The target is ribonuclease H from Bacillota.

Target sequence: MAKQKYYVVKIGKQPGIYRTWAETEAQVKGFSGASYKSFGTLEEAEQWQAGKEVTEAKSAKKATPQKQPQIPQKDPQVPTDRILLYTDGGSRNTGTVKGGHVRQADLAAWAYLLKKDDQEYSQSGGEFGATNNRMELTALWRGLETALAKVGKDAPITVISDSKYILNAITKKWLAGWQRRGWKKSTGDPVANQELWQQIAKLLPQFTDLQFLWTKGHATNQGNIFVDHKLNKMMDYMEEKGMVPVDDKLPK

Starting minibinder sequence: MEFHIQRSRPVRLGGEPYQLEVEQDNDGILVALFLWPADSTDRVYPDADPEEMERILAEILRQ

A model of the two together, with the target as the first chain:
Amino acid sequence: MAKQKYYVVKIGKQPGIYRTWAETEAQVKGFSGASYKSFGTLEEAEQWQAGKEVTEAKSAKKATPQKQPQIPQKDPQVPTDRILLYTDGGSRNTGTVKGGHVRQADLAAWAYLLKKDDQEYSQSGGEFGATNNRMELTALWRGLETALAKVGKDAPITVISDSKYILNAITKKWLAGWQRRGWKKSTGDPVANQELWQQIAKLLPQFTDLQFLWTKGHATNQGNIFVDHKLNKMMDYMEEKGMVPVDDKLPK
Amino acid sequence: MEFHIQRSRPVRLGGEPYQLEVEQDNDGILVALFLWPADSTDRVYPDADPEEMERILAEILRQ
């Protein structure tokens, strides 16, 4: 028996739920910015249509009479047998600048946490006018420098990041390609963030056991919460004082 | 906090219907491009950096 699919058109000629590709195509073909998605159950389709978090249709598995003390994990497990380097970057858009003051939408900050057993090393910093990706890269660069200095090149390290920009560059060989092509785009312009990438490219091969783990930005891991909190405190400081701390440390 | 914007649209390649999905990060950089037959779970993921993904996307949409 063929699996029935349900196609939700959120943005298209006629938004709605359709049961065939042909019907769906009629609503999205030629419609700029069309948005649609398919689901294996009507319930999932209706949830997504309403803007709700889609829960996968549960397999109808009967509970066994045996008790299981397992609780489902929300996100991929963080390794417990490795040194962890959490990195994060962020930026803030503010709507209004009165009296010609500097735009608040230019706040950007980064943070890392290097965690080895009970020891923790962390830093944060900021840069007015920087992009989110520039902050993610700065966190990685500074975190790797601290890792090399504090735990050494042979330590089993996992970098935990929510940046697909970083993870793809490293794991999908964008970085290797940029190096091979002389750090230039096909237009002749420099690759964005070239200087930071060059620093990272010097550091990466020095480690003998370095791994990268992607996690969602709203993951509930305590290390991810820590770095998110720390970079936001940095942006609070930057907003209040109009400056970045010289030593990357927050007052008090 | 990193988040991604996903945009999906149908396309036709060689007369056959496909789903095209692109993913952009907070800075608008293409971080993923997926292309698969509309009734398949198999995704085609180009081995491409963001600039190459933009070129591939433009070619797909031109058809």

All structures and outcomes described here are computed predictions, not experimental measurements.

The first mutant, P46I, scores above the starting design. Neither proline nor isoleucine at this binder loop position makes a steady contact with the target, and as the pose shifts, binder Tyr45 loses its hydrogen bond to target Lys172. The contacts do not explain the gain, although removing proline may let the loop settle differently. P46I is carried forward into the baseline, the best design so far, on which each new mutant is built and against which it is judged.

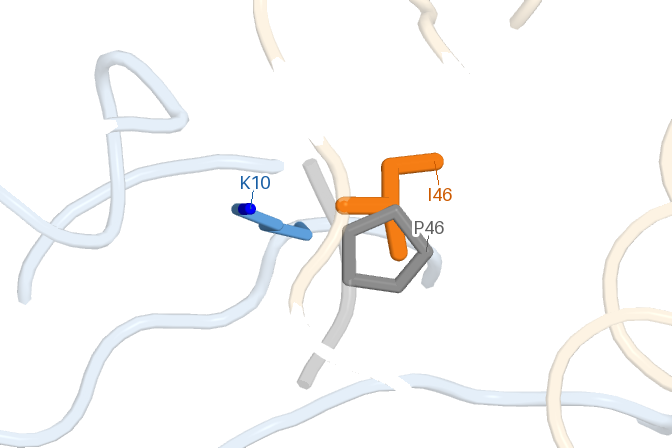
P46I with target Lys10, showing the old side chain in gray, the new one in orange and the target in blue. Dashes in these pictures mark polar contacts in a single prediction; the text follows the consensus of the predictions, so the two can differ.

With D27E, predicted affinity is lower. Binder Asp27 sits in a loop against target Thr131, Asn132 and Asn133, hydrogen-bonding to the backbone of both asparagines and to the side chain of Asn133. Glutamate keeps these interactions and adds a hydrogen bond to Thr131, so lost bonds are not the explanation. Its extra methylene may make it harder to hold in a polar site that aspartate already reaches.

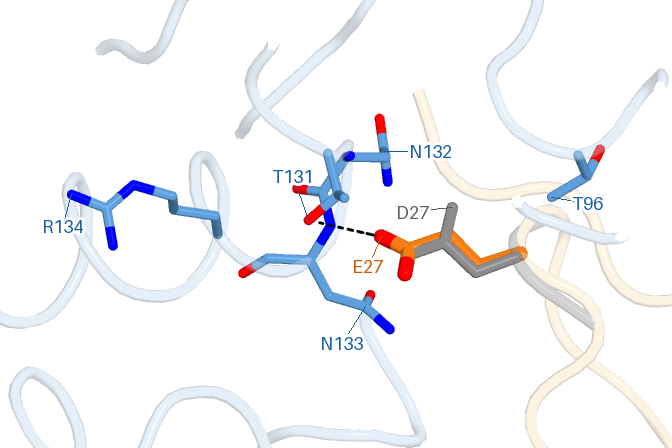
D27E among target Thr96, Thr131, Asn132, Asn133 and Arg134.

The charge reversal R43E has a negative predicted effect. Binder Arg43, in a loop, only grazes target Thr64, and the glutamate is just as loosely associated with target Lys37. In the shifted pose, the backbone of binder Met1 gains a hydrogen bond to target Asp88, but binder Ile29 and Val31 both come away from target Tyr165. The cost may therefore arise away from the changed residue.

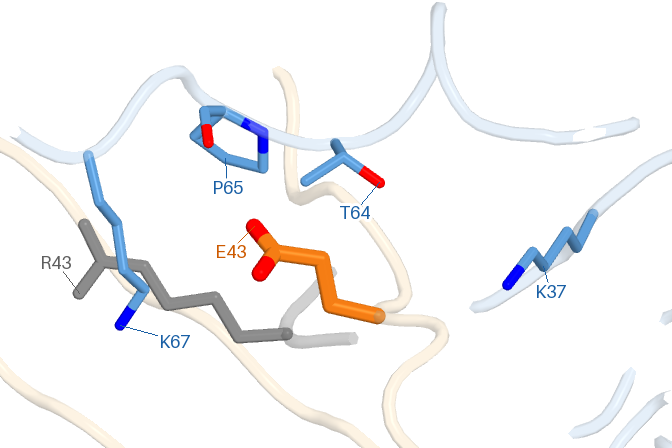
R43E with target Lys37, Thr64, Pro65 and Lys67.

R43Y, at the same position, scores below the baseline. Tyrosine gives up the faint contact with target Thr64 and finds no lasting partner, while binder Ile29 again separates from target Tyr165. Both replacements remove a positive charge and disturb the same packing, which suggests that arginine supports the pose indirectly. The binder keeps Arg43.

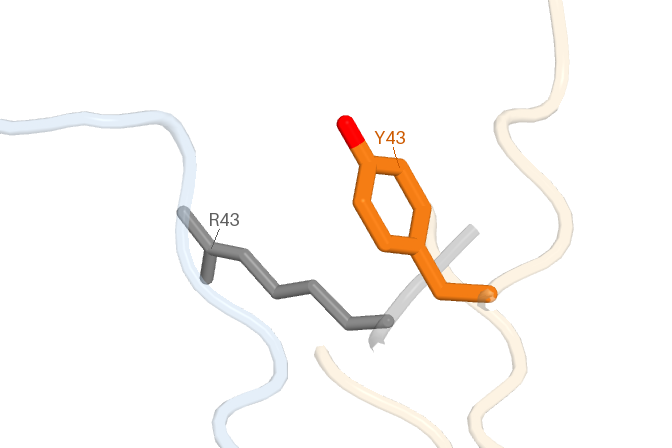
R43Y, with no target residue near enough to be drawn.

The modelled interface deteriorates with D49V. From the loop just before the binder's helix, Asp49 rests against target Trp174, hydrogen-bonds to target Trp178 and forms a salt bridge with target Arg181. Valine retains only the packing. Binder Glu51 picks up a hydrogen bond to Trp178, but binder Val31 and Arg55 lose their respective contacts with target Tyr165 and Ser186. Despite its aromatic rings, this patch appears to prefer a carboxylate, which can pair with both an indole NH and an arginine.

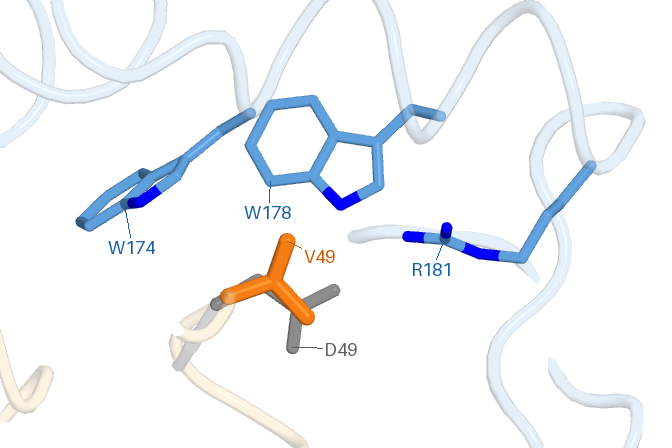
D49V beside target Trp174, Trp178 and Arg181.

For E51M, in the binder's helix, the predicted effect is negative. Glu51 lies against target Lys185; methionine keeps that contact and also reaches target Trp178, while binder Arg55 loses its hydrogen bond to target Ser186. The added nonpolar contact seems not to repay the loss of that bond and of a negative charge near the lysine.

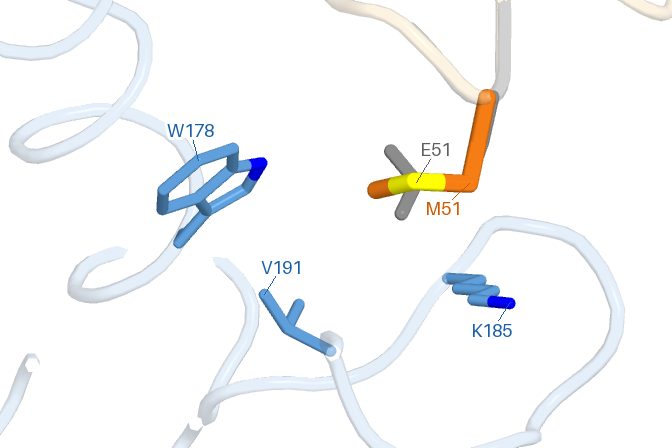
E51M with target Trp178, Lys185 and Val191.

The I29L mutant scores about level with the baseline. Either isomer at this binder loop position leans on target Tyr165, suggesting that the ring accepts more than one aliphatic shape. Binder Val31 loses its own contact with the tyrosine at no evident cost, so that loss alone is unlikely to explain the R43E and D49V results. Ile29 is retained.

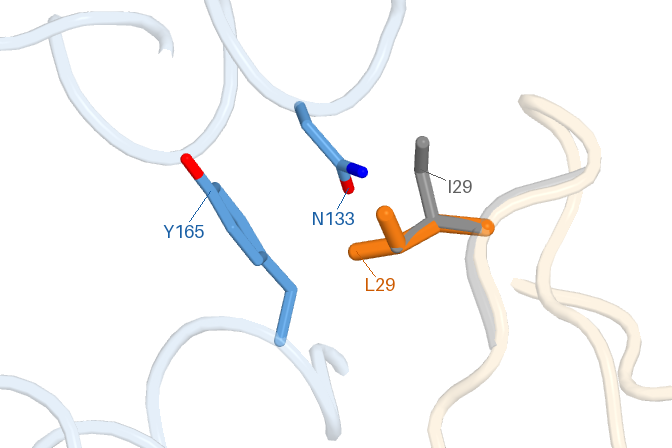
I29L next to target Asn133 and Tyr165.

Predicted affinity is much lower with L35R. Leu35, on the binder's third strand, has no persistent contact with the target, yet the arginine mutant cannot be placed reliably in the complex. No lost contact of the leucine accounts for this. One possibility is that it stabilizes the binder's own fold, in a setting that tolerates a long, charged side chain poorly.

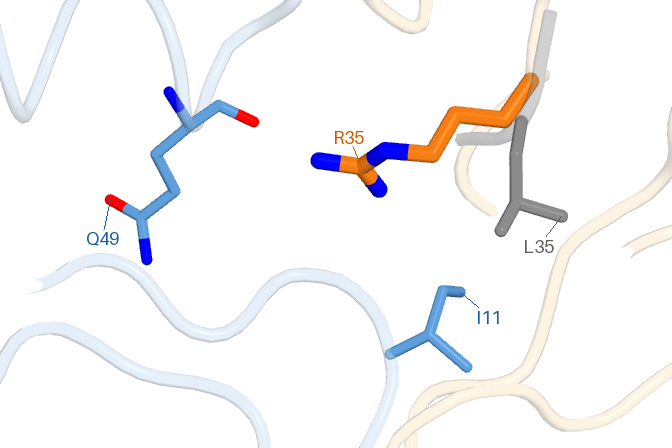
L35R overlaid on the baseline pose, with target Ile11 and Gln49.

V31E, on the same strand, scores far below the baseline. Binder Val31 nestles against target Lys164 and Tyr165, and its backbone hydrogen-bonds to target Asn168. With glutamate the pose is too uncertain for new contacts to be assigned. Although the nearby lysine might seem to invite an acid, the position probably needs a compact nonpolar group, and valine's branched side chain also suits a strand.

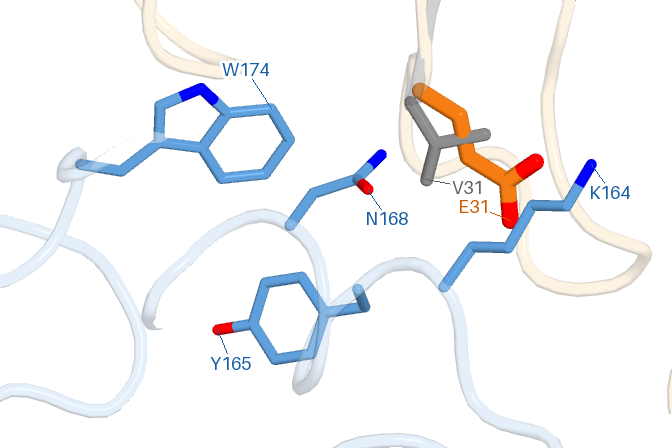
V31E overlaid on the baseline pose, with target Lys164, Tyr165, Asn168 and Trp174.

The loop change D47V lowers predicted affinity. Binder Asp47 has no regular partner on the target, whereas valine touches target Glu46 and Gln49 in a different pose. These contacts belong to another arrangement of the complex, so they are not simply additions to the existing interface. A hydrophobic group on this loop may encourage a less favorable placement.

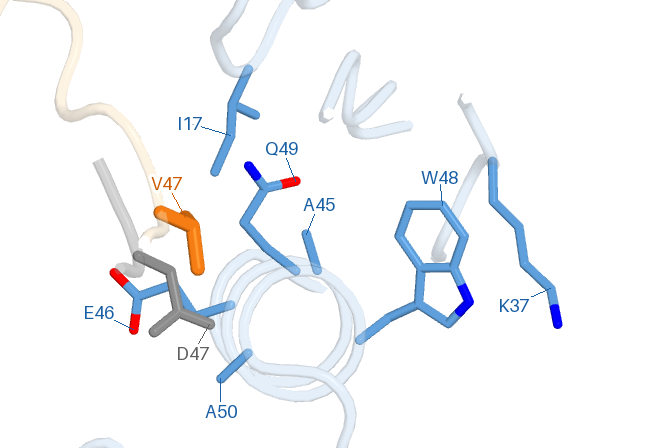
D47V with target residues including Ala45, Glu46, Trp48 and Gln49.

With Y45E, the modelled interface improves. In the baseline, binder Tyr45 merely rests against target Lys172, whereas glutamate at this loop position forms a salt bridge with it. Charge pairing is the likely source of the gain, although the shifted pose also brings binder Thr41 against target Lys5. Y45E joins P46I in the baseline.

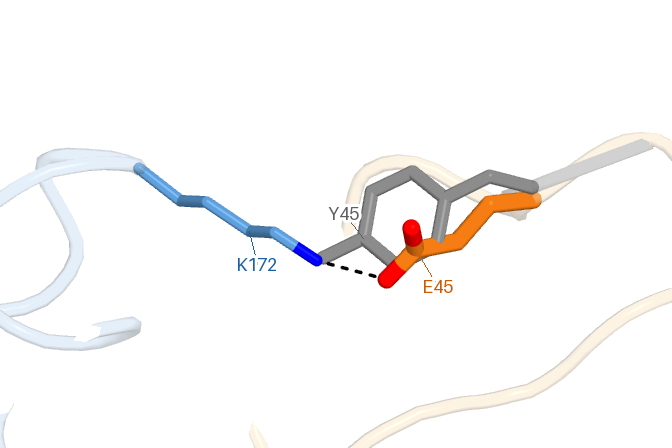
Y45E beside target Lys172.

M1D leaves predicted affinity essentially unchanged. The binder's N-terminal methionine only brushes target Asp88, Gly89, Asp162 and Gly217, and aspartate holds no steady contact at all. Binder Thr41 also leaves target Lys5. Neither the methionine side chain nor the threonine contact appears to contribute much in this baseline, and the change is not kept.

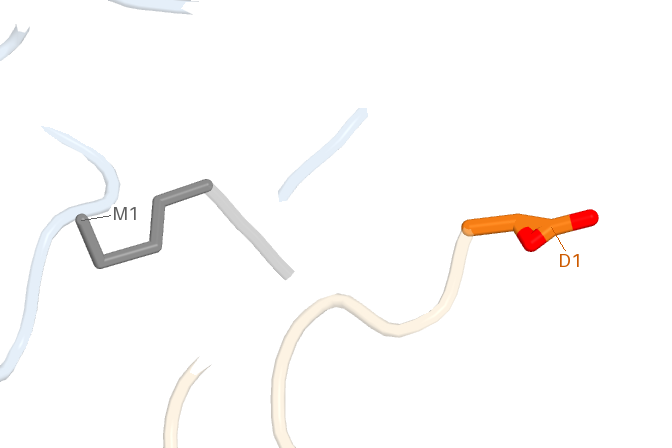
M1D, with no target residue within drawing range.

The predicted effect of F3Y is neutral. Neither phenylalanine nor tyrosine at this binder loop position engages the target consistently, so the added hydroxyl apparently has nothing to offer the interface. The contact between binder Thr41 and target Lys5 again disappears without a clear penalty. Phe3 stays.

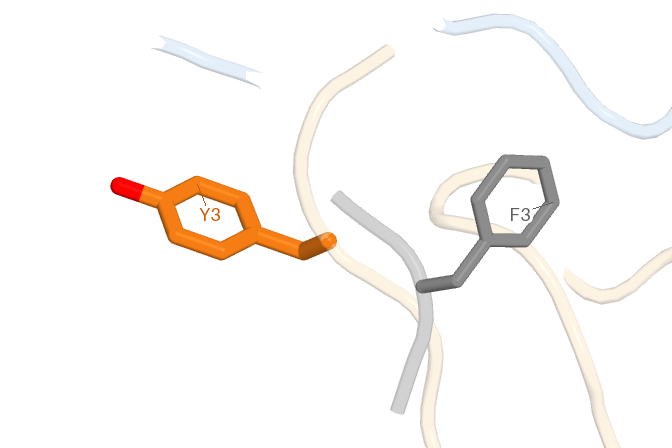
F3Y, with no target residue close enough to show.

The modelled interface deteriorates sharply with E51L. In the current baseline, binder Glu51 lies against target Lys185 and Ser186 and hydrogen-bonds to both the backbone and the side chain of the serine. Leucine loses all of this, and a new backbone hydrogen bond between binder Met1 and target Gly89 does not compensate. Together with E51M, the result suggests that this target loop prefers a polar, probably acidic partner. The two mutants come from different baselines, so the larger penalty here need not reflect leucine alone.

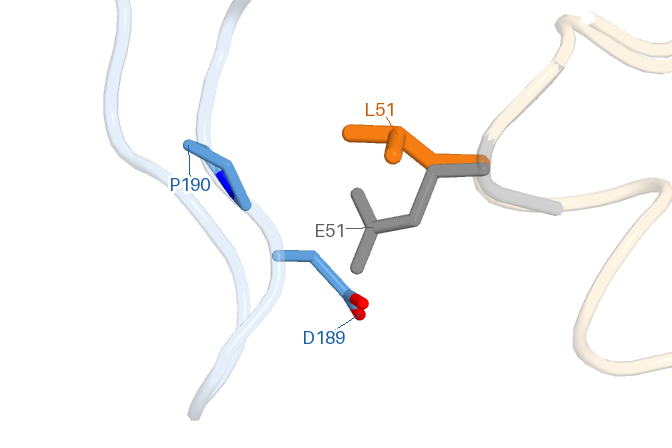
E51L with target Asp189 and Pro190.

S40D scores on a par with the baseline. The backbone of binder Ser40, in a loop, hydrogen-bonds to target Lys5; with aspartate, that bond and the neighboring contact of binder Thr41 both vanish. Meanwhile, binder Met1 gains a backbone hydrogen bond with target Gly89 and settles against target Gly217. These gains and losses may cancel, or all may be minor. The baseline keeps Ser40.

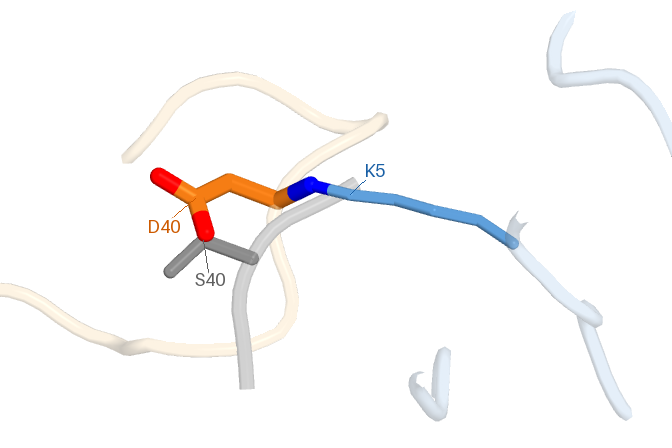
S40D with target Lys5.

For E2T, predicted affinity is higher. Glu2, in the binder's N-terminal loop, makes only glancing contact with target His218 in the baseline, and in the starting design it lies near the like charges of target Glu136 and Asp162. Threonine hydrogen-bonds to target Asn132 and Glu136, fits against target Asp162 and Ser163, and bonds to Asp162 through its backbone. A small, neutral hydroxyl side chain plausibly enters an acidic site that repels glutamate.

Elsewhere, binder Met1 and His4 gain hydrogen bonds to the backbone of target Gly89 and Lys164, respectively. Binder Thr41 leaves target Lys5, and binder Glu51 loses its packing against target Ser186 and its bond to that residue's backbone. E2T is added to the baseline.

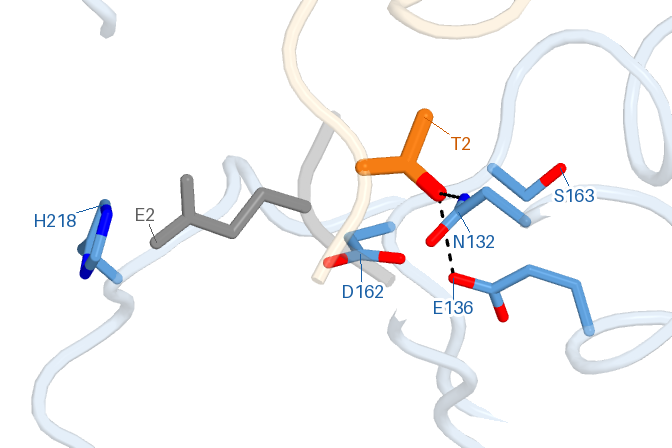
E2T among target Asn132, Glu136, Asp162, Ser163 and His218.

V31Y has a strongly negative predicted effect. Binder Val31 still fits against target Lys164 and Tyr165 with its backbone bonded to target Asn168, whereas the tyrosine mutant yields no trustworthy pose. The ring may be too large for the space. Since both an acid and a bulky aromatic fare so poorly here, the position seems to call for a side chain that is both small and nonpolar.

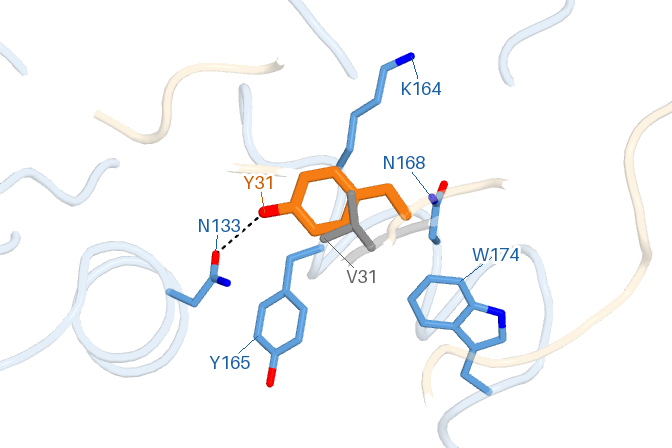
V31Y with target Asn133, Lys164, Tyr165, Asn168 and Trp174.

The best design of the series combines E2T, Y45E and P46I. It scores far above the starting design, and its interface is predicted with confidence.

Final sequence: MTFHIQRSRPVRLGGEPYQLEVEQDNDGILVALFLWPADSTDRVEIDADPEEMERILAEILRQ

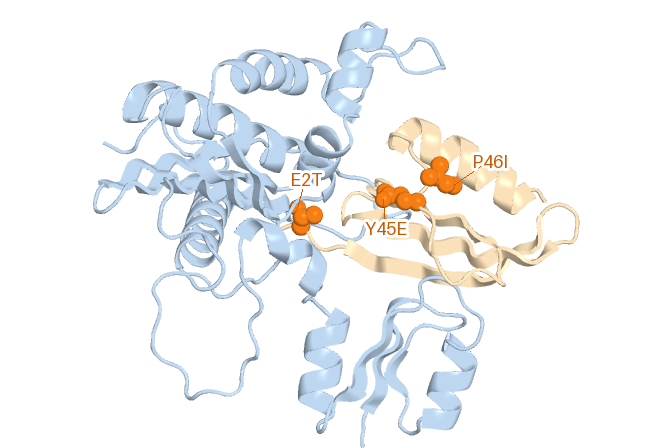
The final complex, with the target in pale blue, the binder in pale orange and the side chains of binder Thr2, Glu45 and Ile46 as orange spheres.

Against this target, the predictions favor a binder that matches charge patch by patch. Acidic side chains suit the basic stretch, with binder Glu45 at target Lys172, binder Asp49 at target Trp178 and Arg181, and binder Glu51 at target Lys185 and Ser186. Beside the acidic target residues Glu136 and Asp162, they favor a small, neutral hydrogen-bonding residue such as threonine at binder position 2. Binder position 27 does better with aspartate than glutamate against target Thr131 to Asn133. Around target Tyr165, the preference is for valine at binder position 31, with either isoleucine or leucine at 29. The final model also places binder His4 and Glu23 against target Lys164, and binder Pro50 and Met53 against target Trp174, although no mutant tests these positions.

The predictions disfavor hydrophobic replacements for the binder's acids at 47, 49 and 51, and charge or bulk at 31. They also caution against treating residues with little target contact as free to vary: among the side chains compared, the binder fares best with leucine at 35, arginine at 43 and isoleucine at 46.